The target is a DUF4251 domain-containing protein from Winogradskyella.

Target sequence: MKKIVFILVCAVFTTYATAQQKQTQQDAFQSTYNSIKSLVQSKDYKFNGTFVYSNKNREQLTTDTNTLVVKRNNANVNIIGLSFNNKTITTKGSIQNYKVTFNDEKQIITINFKVNNAEFYLDIKPNGNTFLTAKSSGVTITQIGKLIKL

Starting nanobody, numbered sequentially along the chain: QVQLQESGGGLVQAGSSLRLACAATGSIFDIPNMGWYRQAPGKQRGMVAIISKGGSTEYADSVKGRFTISRDNAKNTVYLQMNSLKPEDTATYYCHADIISPSGGNLVMDDYWGQGTQVTVSS

Structure prediction before any mutation:
């Protein structure tokens, strides 16, 4: 009797632990996506770049070197390229053609907009890593970073 | 197509009240944010008040305590109650909304603007 009760109790605990681990992993991914979706919907956020890159080159950025701030219908953008290129995109003003796509199945968010003559495209991955492409007057600067709350 | 229609503007004396309304119509999945902006001649368009779907509000300092924003989510309508109006409140008032609608199997959020309603406050 003691051995049978012990085996039954272990089987229940093993099944419960496995189910809880799967749900915890899904909650972590879905929780990150929901948090960023809420942040994007608030239209009140900051992109902070961590690396600027090209096909062959990558440079680490210090905090607040490359920033894109969206506050309601205005943006303030300060972006520098790879150091050897000496390229910059700095602009502020009213946001034009703002469009966000939420792919809830893949947990991907894309953001497109213009400020003055500059175009911005953000591709936000499920873990929150954000790829920002900025284009202005023949200059293209690409970087990875994160969206954070203002 | 999605449209915003403002109403309620006009000419009033200083100290008077006005109530603006703006209704969103069309193919709408959700409206995370609605608000009012204003533009006086020679000035940039500025935020007056914003309200989220959950009821969280934000106001320009110049209107705090005098203006109240509210929304009716069932009617997709935002209101601006403007009390104790001053001549410096004279402007074109624009309704704005961030609207999510279906497109190509995804949900897409765009910003929408009304055509504007004139508010004139005389001394």
């Amino acid at each position: 009797m003691k051995k049978i009760v012990f085996i039954l109790v272990c089987a229940v605990f093993t099944t419960y632990a496995t189910a809880q681990q799967k749900q915890t992993q899904q909650d972590a991914f879905q929780s990150t996506y929901n948090s960023i979706k809420s942040l994007v919907q608030s239209k009140d956020y900051k992109f902070n770049g961590t690396f600027v890159y090209s096909n062959k080159n990558r440079e680490q950025l210090t905090t607040d070197t490359n920033t894109l701030v969206v506050k309601r219908n205005n943006a303030n953008v300060n972006i520098i390229g790879l150091s050897f290129n000496n390229k910059t995109i700095t602009t502020k003003g009213s946001i034009q053609n703002y469009k966000v796509t939420f792919n809830d199945e893949k947990q991907i968010i894309t953001i497109n907009f213009k400020v003055n003559n500059a175009e911005f495209y953000l591709d936000i991955k499920p873990n929150g890593n954000t790829f920002l492409t900025a284009k202005s007057s023949g200059v293209t600067i690409t970087q990875i970073g994160k969206l954070i709350k203002l | 197509q999605v449209q915003l229609q403002e109403s309620g503007g006009g000419l009033v004396q200083a100290g008077s009240s006005l109530r603006l309304a703006c209704a969103a119509t069309g193919s709408i999945f959700d409206i995370p944010n609605m608000g009012w902006y204003r533009q006086a001649p020679g000035k940039q368009r500025g935020m007056v008040a914003i309200i989220s779907k959950g009821g969280s509000t934000e106001y320009a300092d110049s209107v705090k305590g005098r203006f109240t924003i509210s929304r009716d989510n069932a009617k997709n309508t935002v209101y601006l109650q403007m009390n104790s109006l001053k001549p410096e409140d004279t402007a074109t008032y624009y309704c704005h909304a961030d609207i999510i609608s279906p497109s190509g199997g995804n949900l897409v959020m765009d910003d929408y603007w009304g055509q504007g309603t004139q508010v004139t406050v005389s001394s």

All structures and effects on binding here are computed predictions, and none has been measured in the lab.

## Variant 1: S101R + D110S

Both swaps are in the binder's CDR3, where S101 has no lasting contact with the target and D110 rests against target K99. The predicted effect is positive, and this variant becomes the current lead.

R101 also stays clear of the target, while S110 only grazes target Y98 and K99. Losing an acid beside a lysine is not an obvious gain, so the contacts don't explain the result, and neither swap can be credited alone.

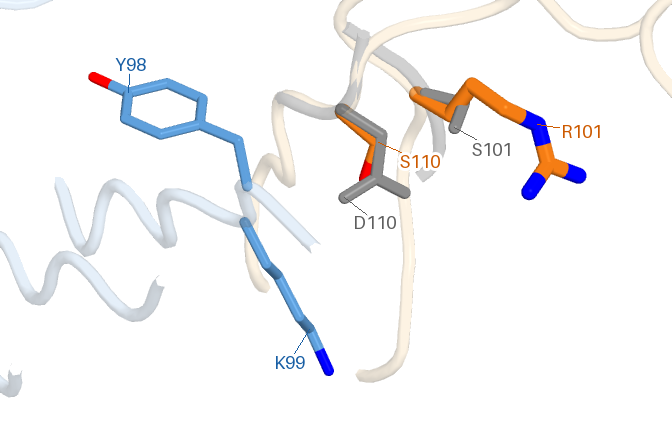
D110S and S101R with target Y98 and K99; in the close-ups, old side chains are gray, new ones orange and target residues blue. The close-ups each come from a single predicted structure, whose polar contacts are dashed; only those that persist from model to model count as bonds in the text.

## Variant 2: I100H

Binder I100, in CDR3, leans on Q41 in a target helix. The swap is predicted to destabilize the complex severely, so I100 stays.

The model cannot place this variant reliably, which leaves no new contacts to read. A flat, rigid imidazole may simply fit poorly in the space that isoleucine fills.

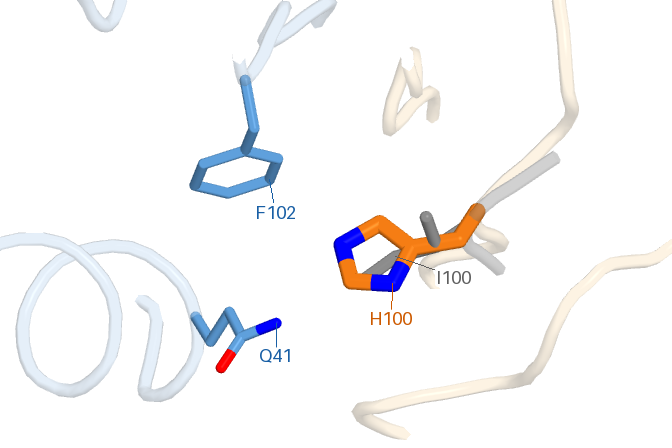
I100H with target Q41 and F102.

## Variant 3: V108F

In the current lead, V108 of CDR3 lies against K99 on a target strand. With phenylalanine there, the predicted effect is strongly negative, and the swap is dropped.

No trustworthy binding mode emerges. Valine is compact and favors an extended backbone, which probably suits a segment running alongside a target strand. A large aromatic ring may disturb that fit.

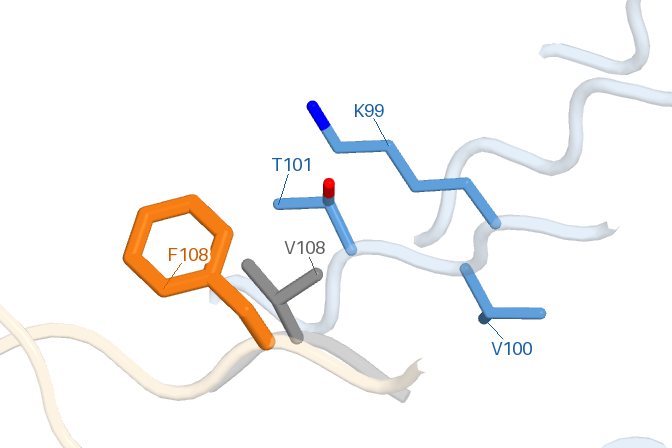
V108F superimposed on the lead's pose, with target K99, V100 and T101.

## Variant 4: L107I

Binder L107, in CDR3, touches target F102 and shares a backbone hydrogen bond with it. The predicted effect is essentially neutral, and the current lead is unchanged.

I107 keeps the same interactions, and binder D111 picks up a backbone hydrogen bond with target Y98. Main-chain pairing does not need a particular side chain, which may be why either isomer serves.

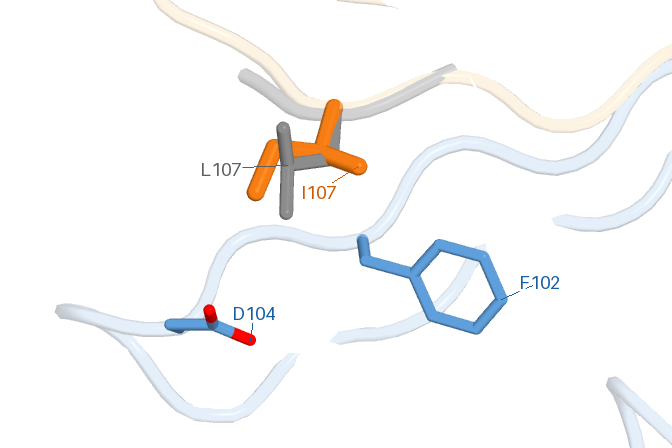
L107I with target F102 and D104.

## Variant 5: N33F + E58D

The binder's N33 (CDR1) hydrogen-bonds to the backbone of target Q41, and its E58 (CDR2) forms a salt bridge with target R72. Together the swaps are predicted to destabilize the complex greatly, and neither is kept.

The placement of the binder becomes uncertain. Phenylalanine cannot replace the amide's hydrogen bond, and aspartate has a shorter reach than glutamate, so either change could contribute.

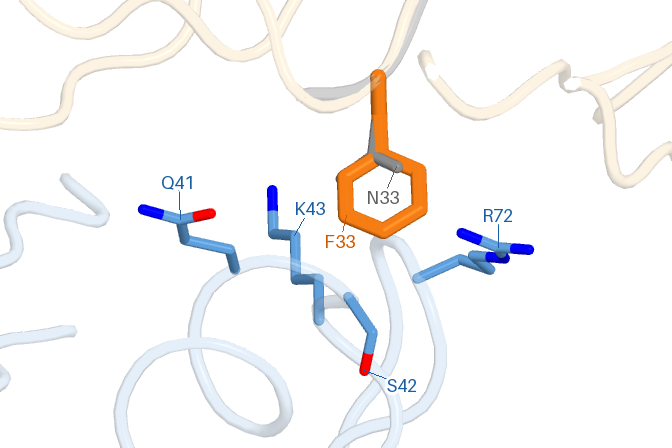
N33F superimposed on the lead's pose, with target Q41, S42, K43 and R72.

## Variant 6: E58Q + S110P

Here binder E58 starts out paired with target R72, and binder S110 lightly brushes target Y98 and K99. The predicted effect is negative by a wide margin, so the current lead stands.

The nanobody docks differently, with Q58 making no consistent contact and P110 just reaching target K125. Removing the charge that pairs with R72 could unseat it, as could a proline constraining CDR3.

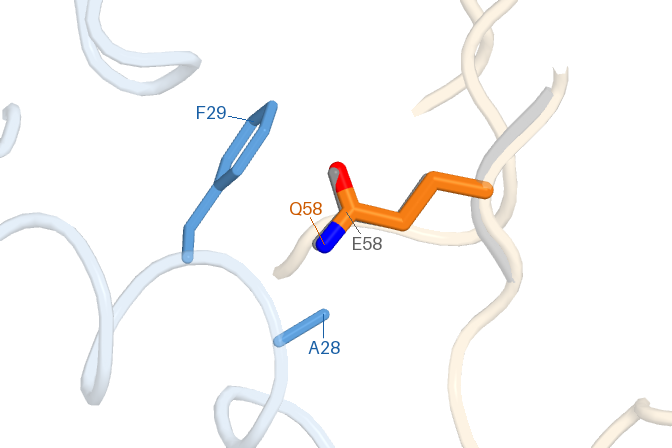
E58Q with the lead overlaid on the variant's pose, showing target A28 and F29.

## Variant 7: L107I + V108G

These CDR3 neighbors follow the target strand, with L107 bonded to the backbone of target F102 and V108 against target K99. A large destabilization of the complex is predicted, and the pair is set aside.

There is no dependable pose to inspect. Since L107I alone is neutral in variant 4, V108G is the likely cause. Glycine removes the side-chain contact and loosens a backbone that probably needs to stay extended.

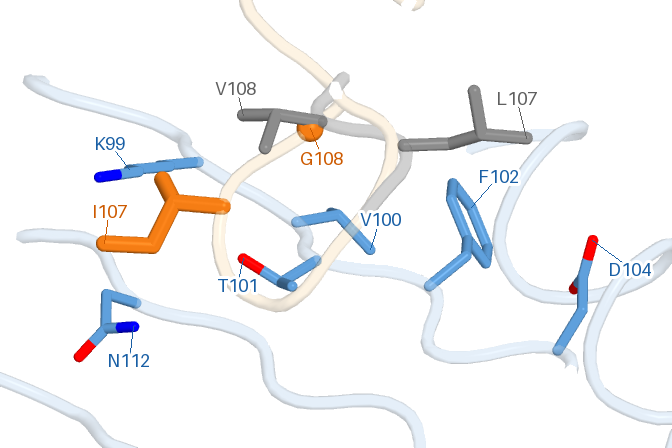
L107I and V108G superimposed on the lead's pose, with target K99 to F102, D104 and N112.

## Variant 8: L107E + S110L

Binder L107 meets target F102 through both packing and backbone pairing, while binder S110 sits at the fringe of target Y98 and K99. This combination is predicted to stabilize the complex, and it takes over as the current lead.

E107 preserves the F102 interactions and adds a salt bridge to K37 on the target helix, although it also comes near the like-charged target D104. L110 settles against target K99. The salt bridge is an attractive explanation, but this variant alone cannot separate the swaps.

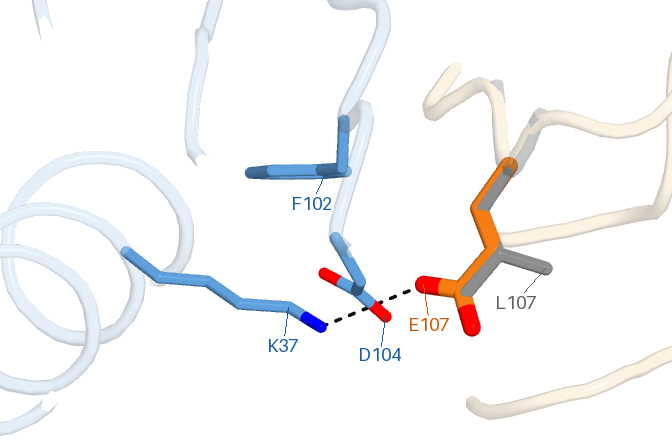
L107E with target K37, F102 and D104.

## Variant 9: I100T + E107I

In CDR3, I100 contacts target Q41, and E107 engages target K37 and F102. The predicted effect is negative, so both residues stay as they are.

T100 loses regular contact with the target, and I107 holds F102 but cannot form the salt bridge. Elsewhere, binder P32 and N106 lose their packing with target Q41 and N103, while binder Y37 and D98 gain packing with target N73 and K43. Those gains apparently fail to cover the losses.

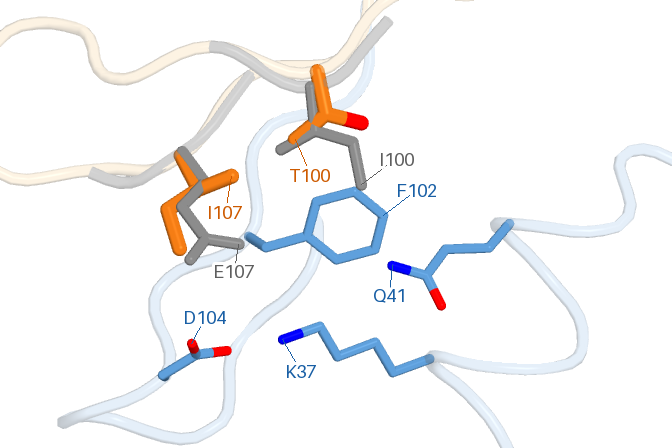
E107I and I100T with target K37, Q41, F102 and D104.

## Variant 10: S56I + E107L

S56, in the binder's CDR2, has no regular partner on the target, whereas E107 bridges to target K37 and pairs with target F102. The variant is predicted to destabilize the complex and is not carried forward.

I56 finds no partner either. L107 retains the F102 contacts but gives up the salt bridge. That loss is the likelier reason and agrees with variant 9, though S56I may play a part.

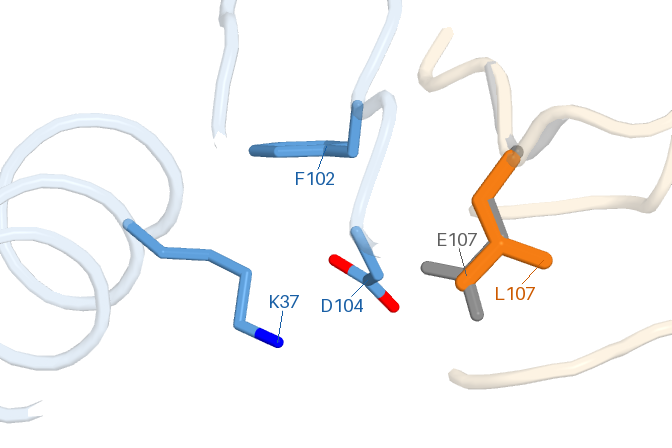
E107L with target K37, F102 and D104.

## Variant 11: I100E + N106D

Within CDR3, I100 rests on target Q41, and N106 lies over target T101 and N103. The model predicts no real change in stability, which leaves the current lead in place.

E100 hydrogen-bonds to target Q41 and touches target F102. D106 keeps the old packing and adds a hydrogen bond to target N103, while binder V108 loses a contact with target T101. The new bonds may only repay the cost of stripping water from the acids, or the swaps may offset each other.

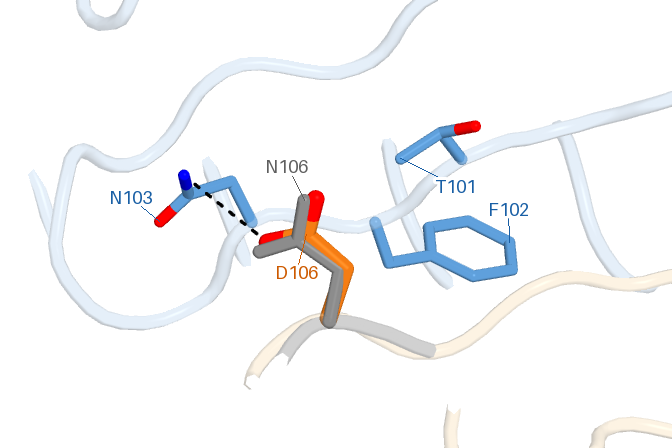
N106D with target T101, F102 and N103.

## Variant 12: I100L

This swap moves the branch point of binder I100, the CDR3 side chain lying against target Q41. Its predicted effect is negative, and isoleucine is retained.

L100 contacts target F102 and no longer Q41. Hydrophobicity alone is evidently not enough. Taken with the other swaps here, this suggests that engaging Q41 matters, whether by isoleucine's packing or by glutamate's hydrogen bond.

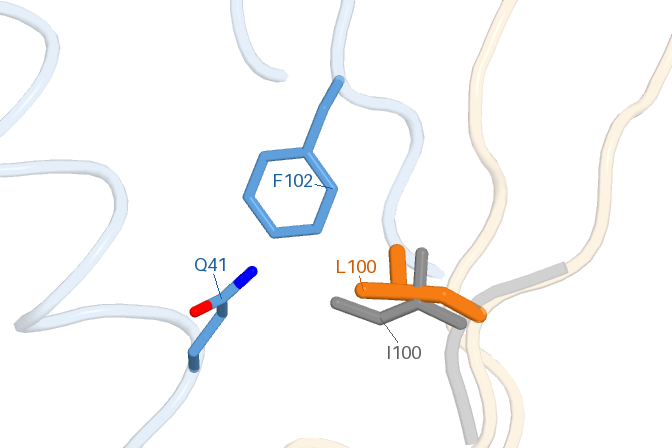
I100L with target Q41 and F102.

## Variant 13: P32T + E58D

Binder P32, in CDR1, sits against target Q41, and binder E58 is salt-bridged to target R72. Predicted stability comes out about level, so the swaps are not adopted.

T32 keeps the packing and hydrogen-bonds to the backbone of target Q41, while binder N33 shifts its bond to the backbone of target S42. D58 scarcely reaches target R72. Binder D98 gains packing with target K43, and binder V108 loses target T101.

Gains in CDR1 may balance the lost salt bridge. That E58D is tolerated here also points toward N33F as the main problem in variant 5, though the backgrounds differ.

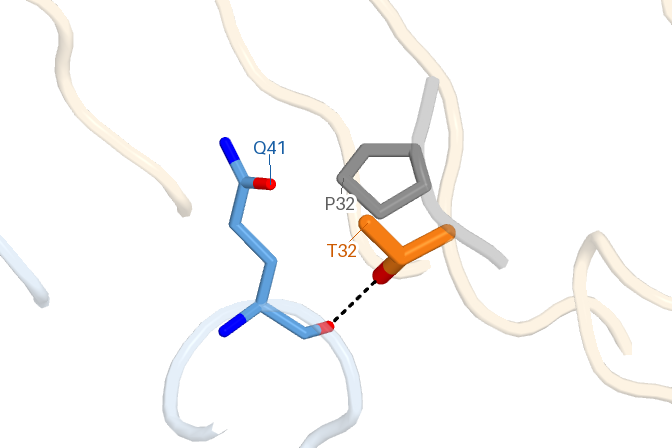
P32T with target Q41.

## Variant 14: N33S + N106R

Binder N33 bonds to the main chain of target Q41, and binder N106 covers target T101 and N103. The predicted effect is sharply negative, and both asparagines remain.

The model settles on no reliable arrangement. Serine may be too short to reach the target backbone, or arginine too bulky for a spot that accepts asparagine and aspartate.

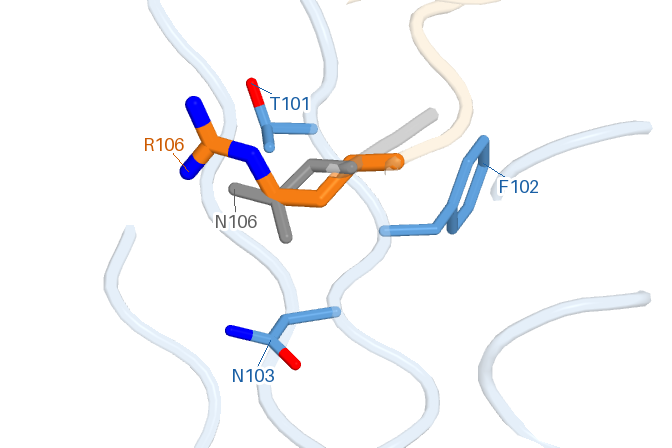
N106R with target T101, F102 and N103.

## Variant 15: I50K + V108P

I50, in the binder's CDR2, lies against target R72, and in the current lead V108 contacts target T101. These swaps are predicted to destabilize the complex heavily, so they are discarded.

No convincing pose is found, and both swaps are suspect. Lysine would put a positive charge beside the target's arginine, and proline could distort the CDR3 segment that pairs with the target strand.

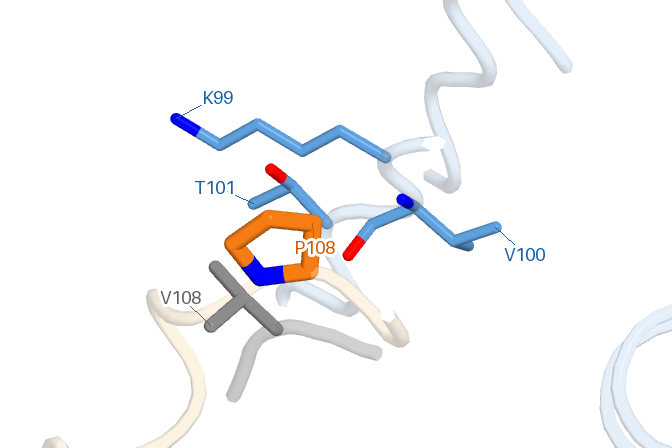
V108P superimposed on the lead's pose, with target K99, V100 and T101.

## Variant 16: N106D + M109V

In CDR3, N106 touches target T101 and N103. M109 contacts target Q41 and V100 and shares a backbone hydrogen bond with V100. The predicted effect is very negative, and the current lead carries on.

The docking is too uncertain to interpret. N106D is tolerated in variant 11, which makes M109V the stronger suspect. Methionine's long, flexible side chain spans the target's helix and strand, a reach that valine probably lacks.

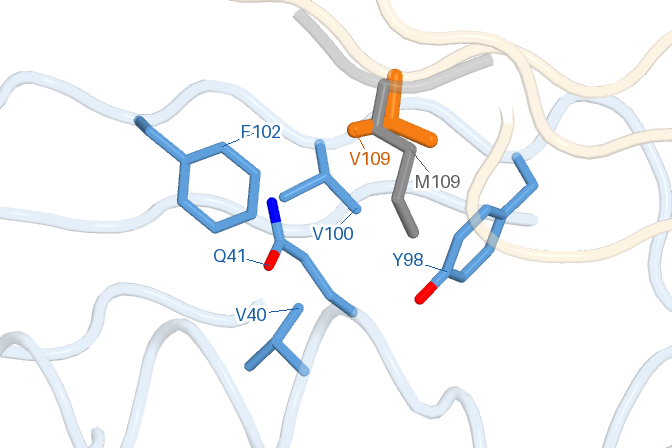
M109V with target V40, Q41, Y98, V100 and F102.

## Variant 17: D98A + V108P

Binder D98, in CDR3, forms a salt bridge with target K43, and binder V108 rests on target T101. The model predicts a much less stable complex, and neither swap goes forward.

Again the binder has no well-defined position. Alanine removes the partner for K43, and V108P recurs from variant 15. Every replacement tried for V108 accompanies a large predicted loss, so the cost of D98A itself is unclear.

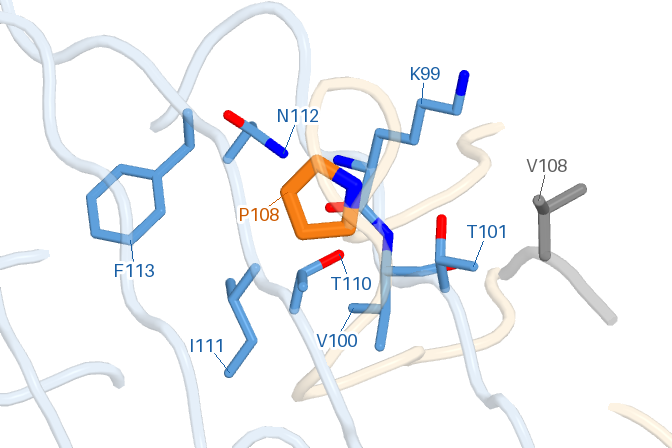
V108P superimposed on the lead's pose, with target K99 to T101 and T110 to F113.

## Variant 18: L110S

Binder L110, in CDR3, lies against target K99. Returning it to serine is predicted to stabilize the complex, making this the current lead.

S110 only skims target Y98 and K99. Binder D98 gains packing with target K43, and binder V108 loses its contact with target T101. These shifts don't clearly explain the gain, but leucine's extra contact is apparently no asset. The design now differs from variant 1 only by L107E, so that swap earns the credit in variant 8.

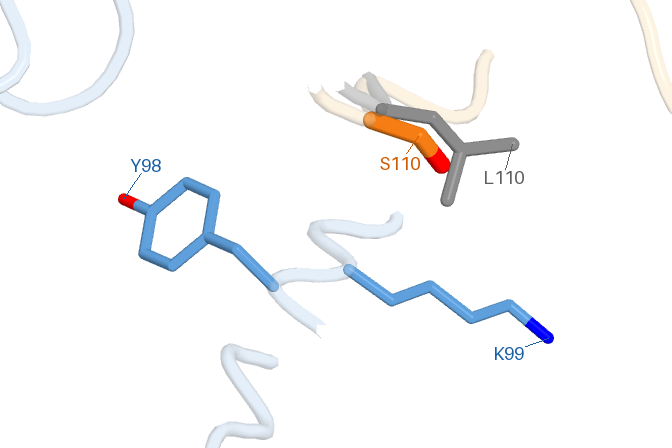
L110S with target Y98 and K99.

## What the target wants

Variant 18 is the best design overall. It carries S101R + L107E + D110S, has a confidently modelled interface, and is predicted to bind far better than the starting nanobody.

Final sequence: QVQLQESGGGLVQAGSSLRLACAATGSIFDIPNMGWYRQAPGKQRGMVAIISKGGSTEYADSVKGRFTISRDNAKNTVYLQMNSLKPEDTATYYCHADIIRPSGGNEVMSDYWGQGTQVTVSS

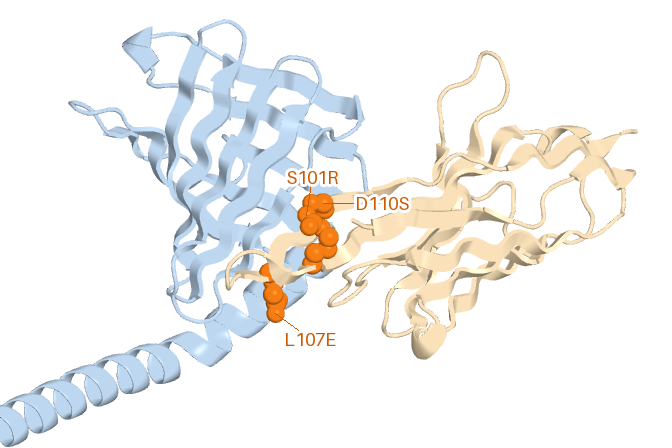
The final complex, with the target pale blue, the binder pale orange and the side chains that differ from the start as orange spheres.

The predictions favor a CDR3 that runs along the target strand from K99 to N103, with binder residues 107 and 109 pairing their backbones with target F102 and V100. On the binder, they favor glutamate at 107 to reach target K37, compact valine at 108, and probably long methionine at 109. Serine beats leucine at 110, and asparagine or aspartate appears to fit at 106.

Around target Q41, the favored binder residues are isoleucine for packing at 100 and asparagine for hydrogen bonding at 33, with P32 alongside. Binder D98 and E58 supply acids for target K43 and R72, though neither is tested alone. Binder I50 also contacts target R72, and binder Y37 and H96 hydrogen-bond to target N73.

The predictions argue against histidine or leucine at binder position 100, an aromatic ring at 108, and giving up the acid at 107. With less certainty, because the swaps come in pairs, they disfavor glycine or proline at 108, proline at 110, valine at 109, arginine at 106, lysine at 50, replacing N33, and neutralizing D98 or E58.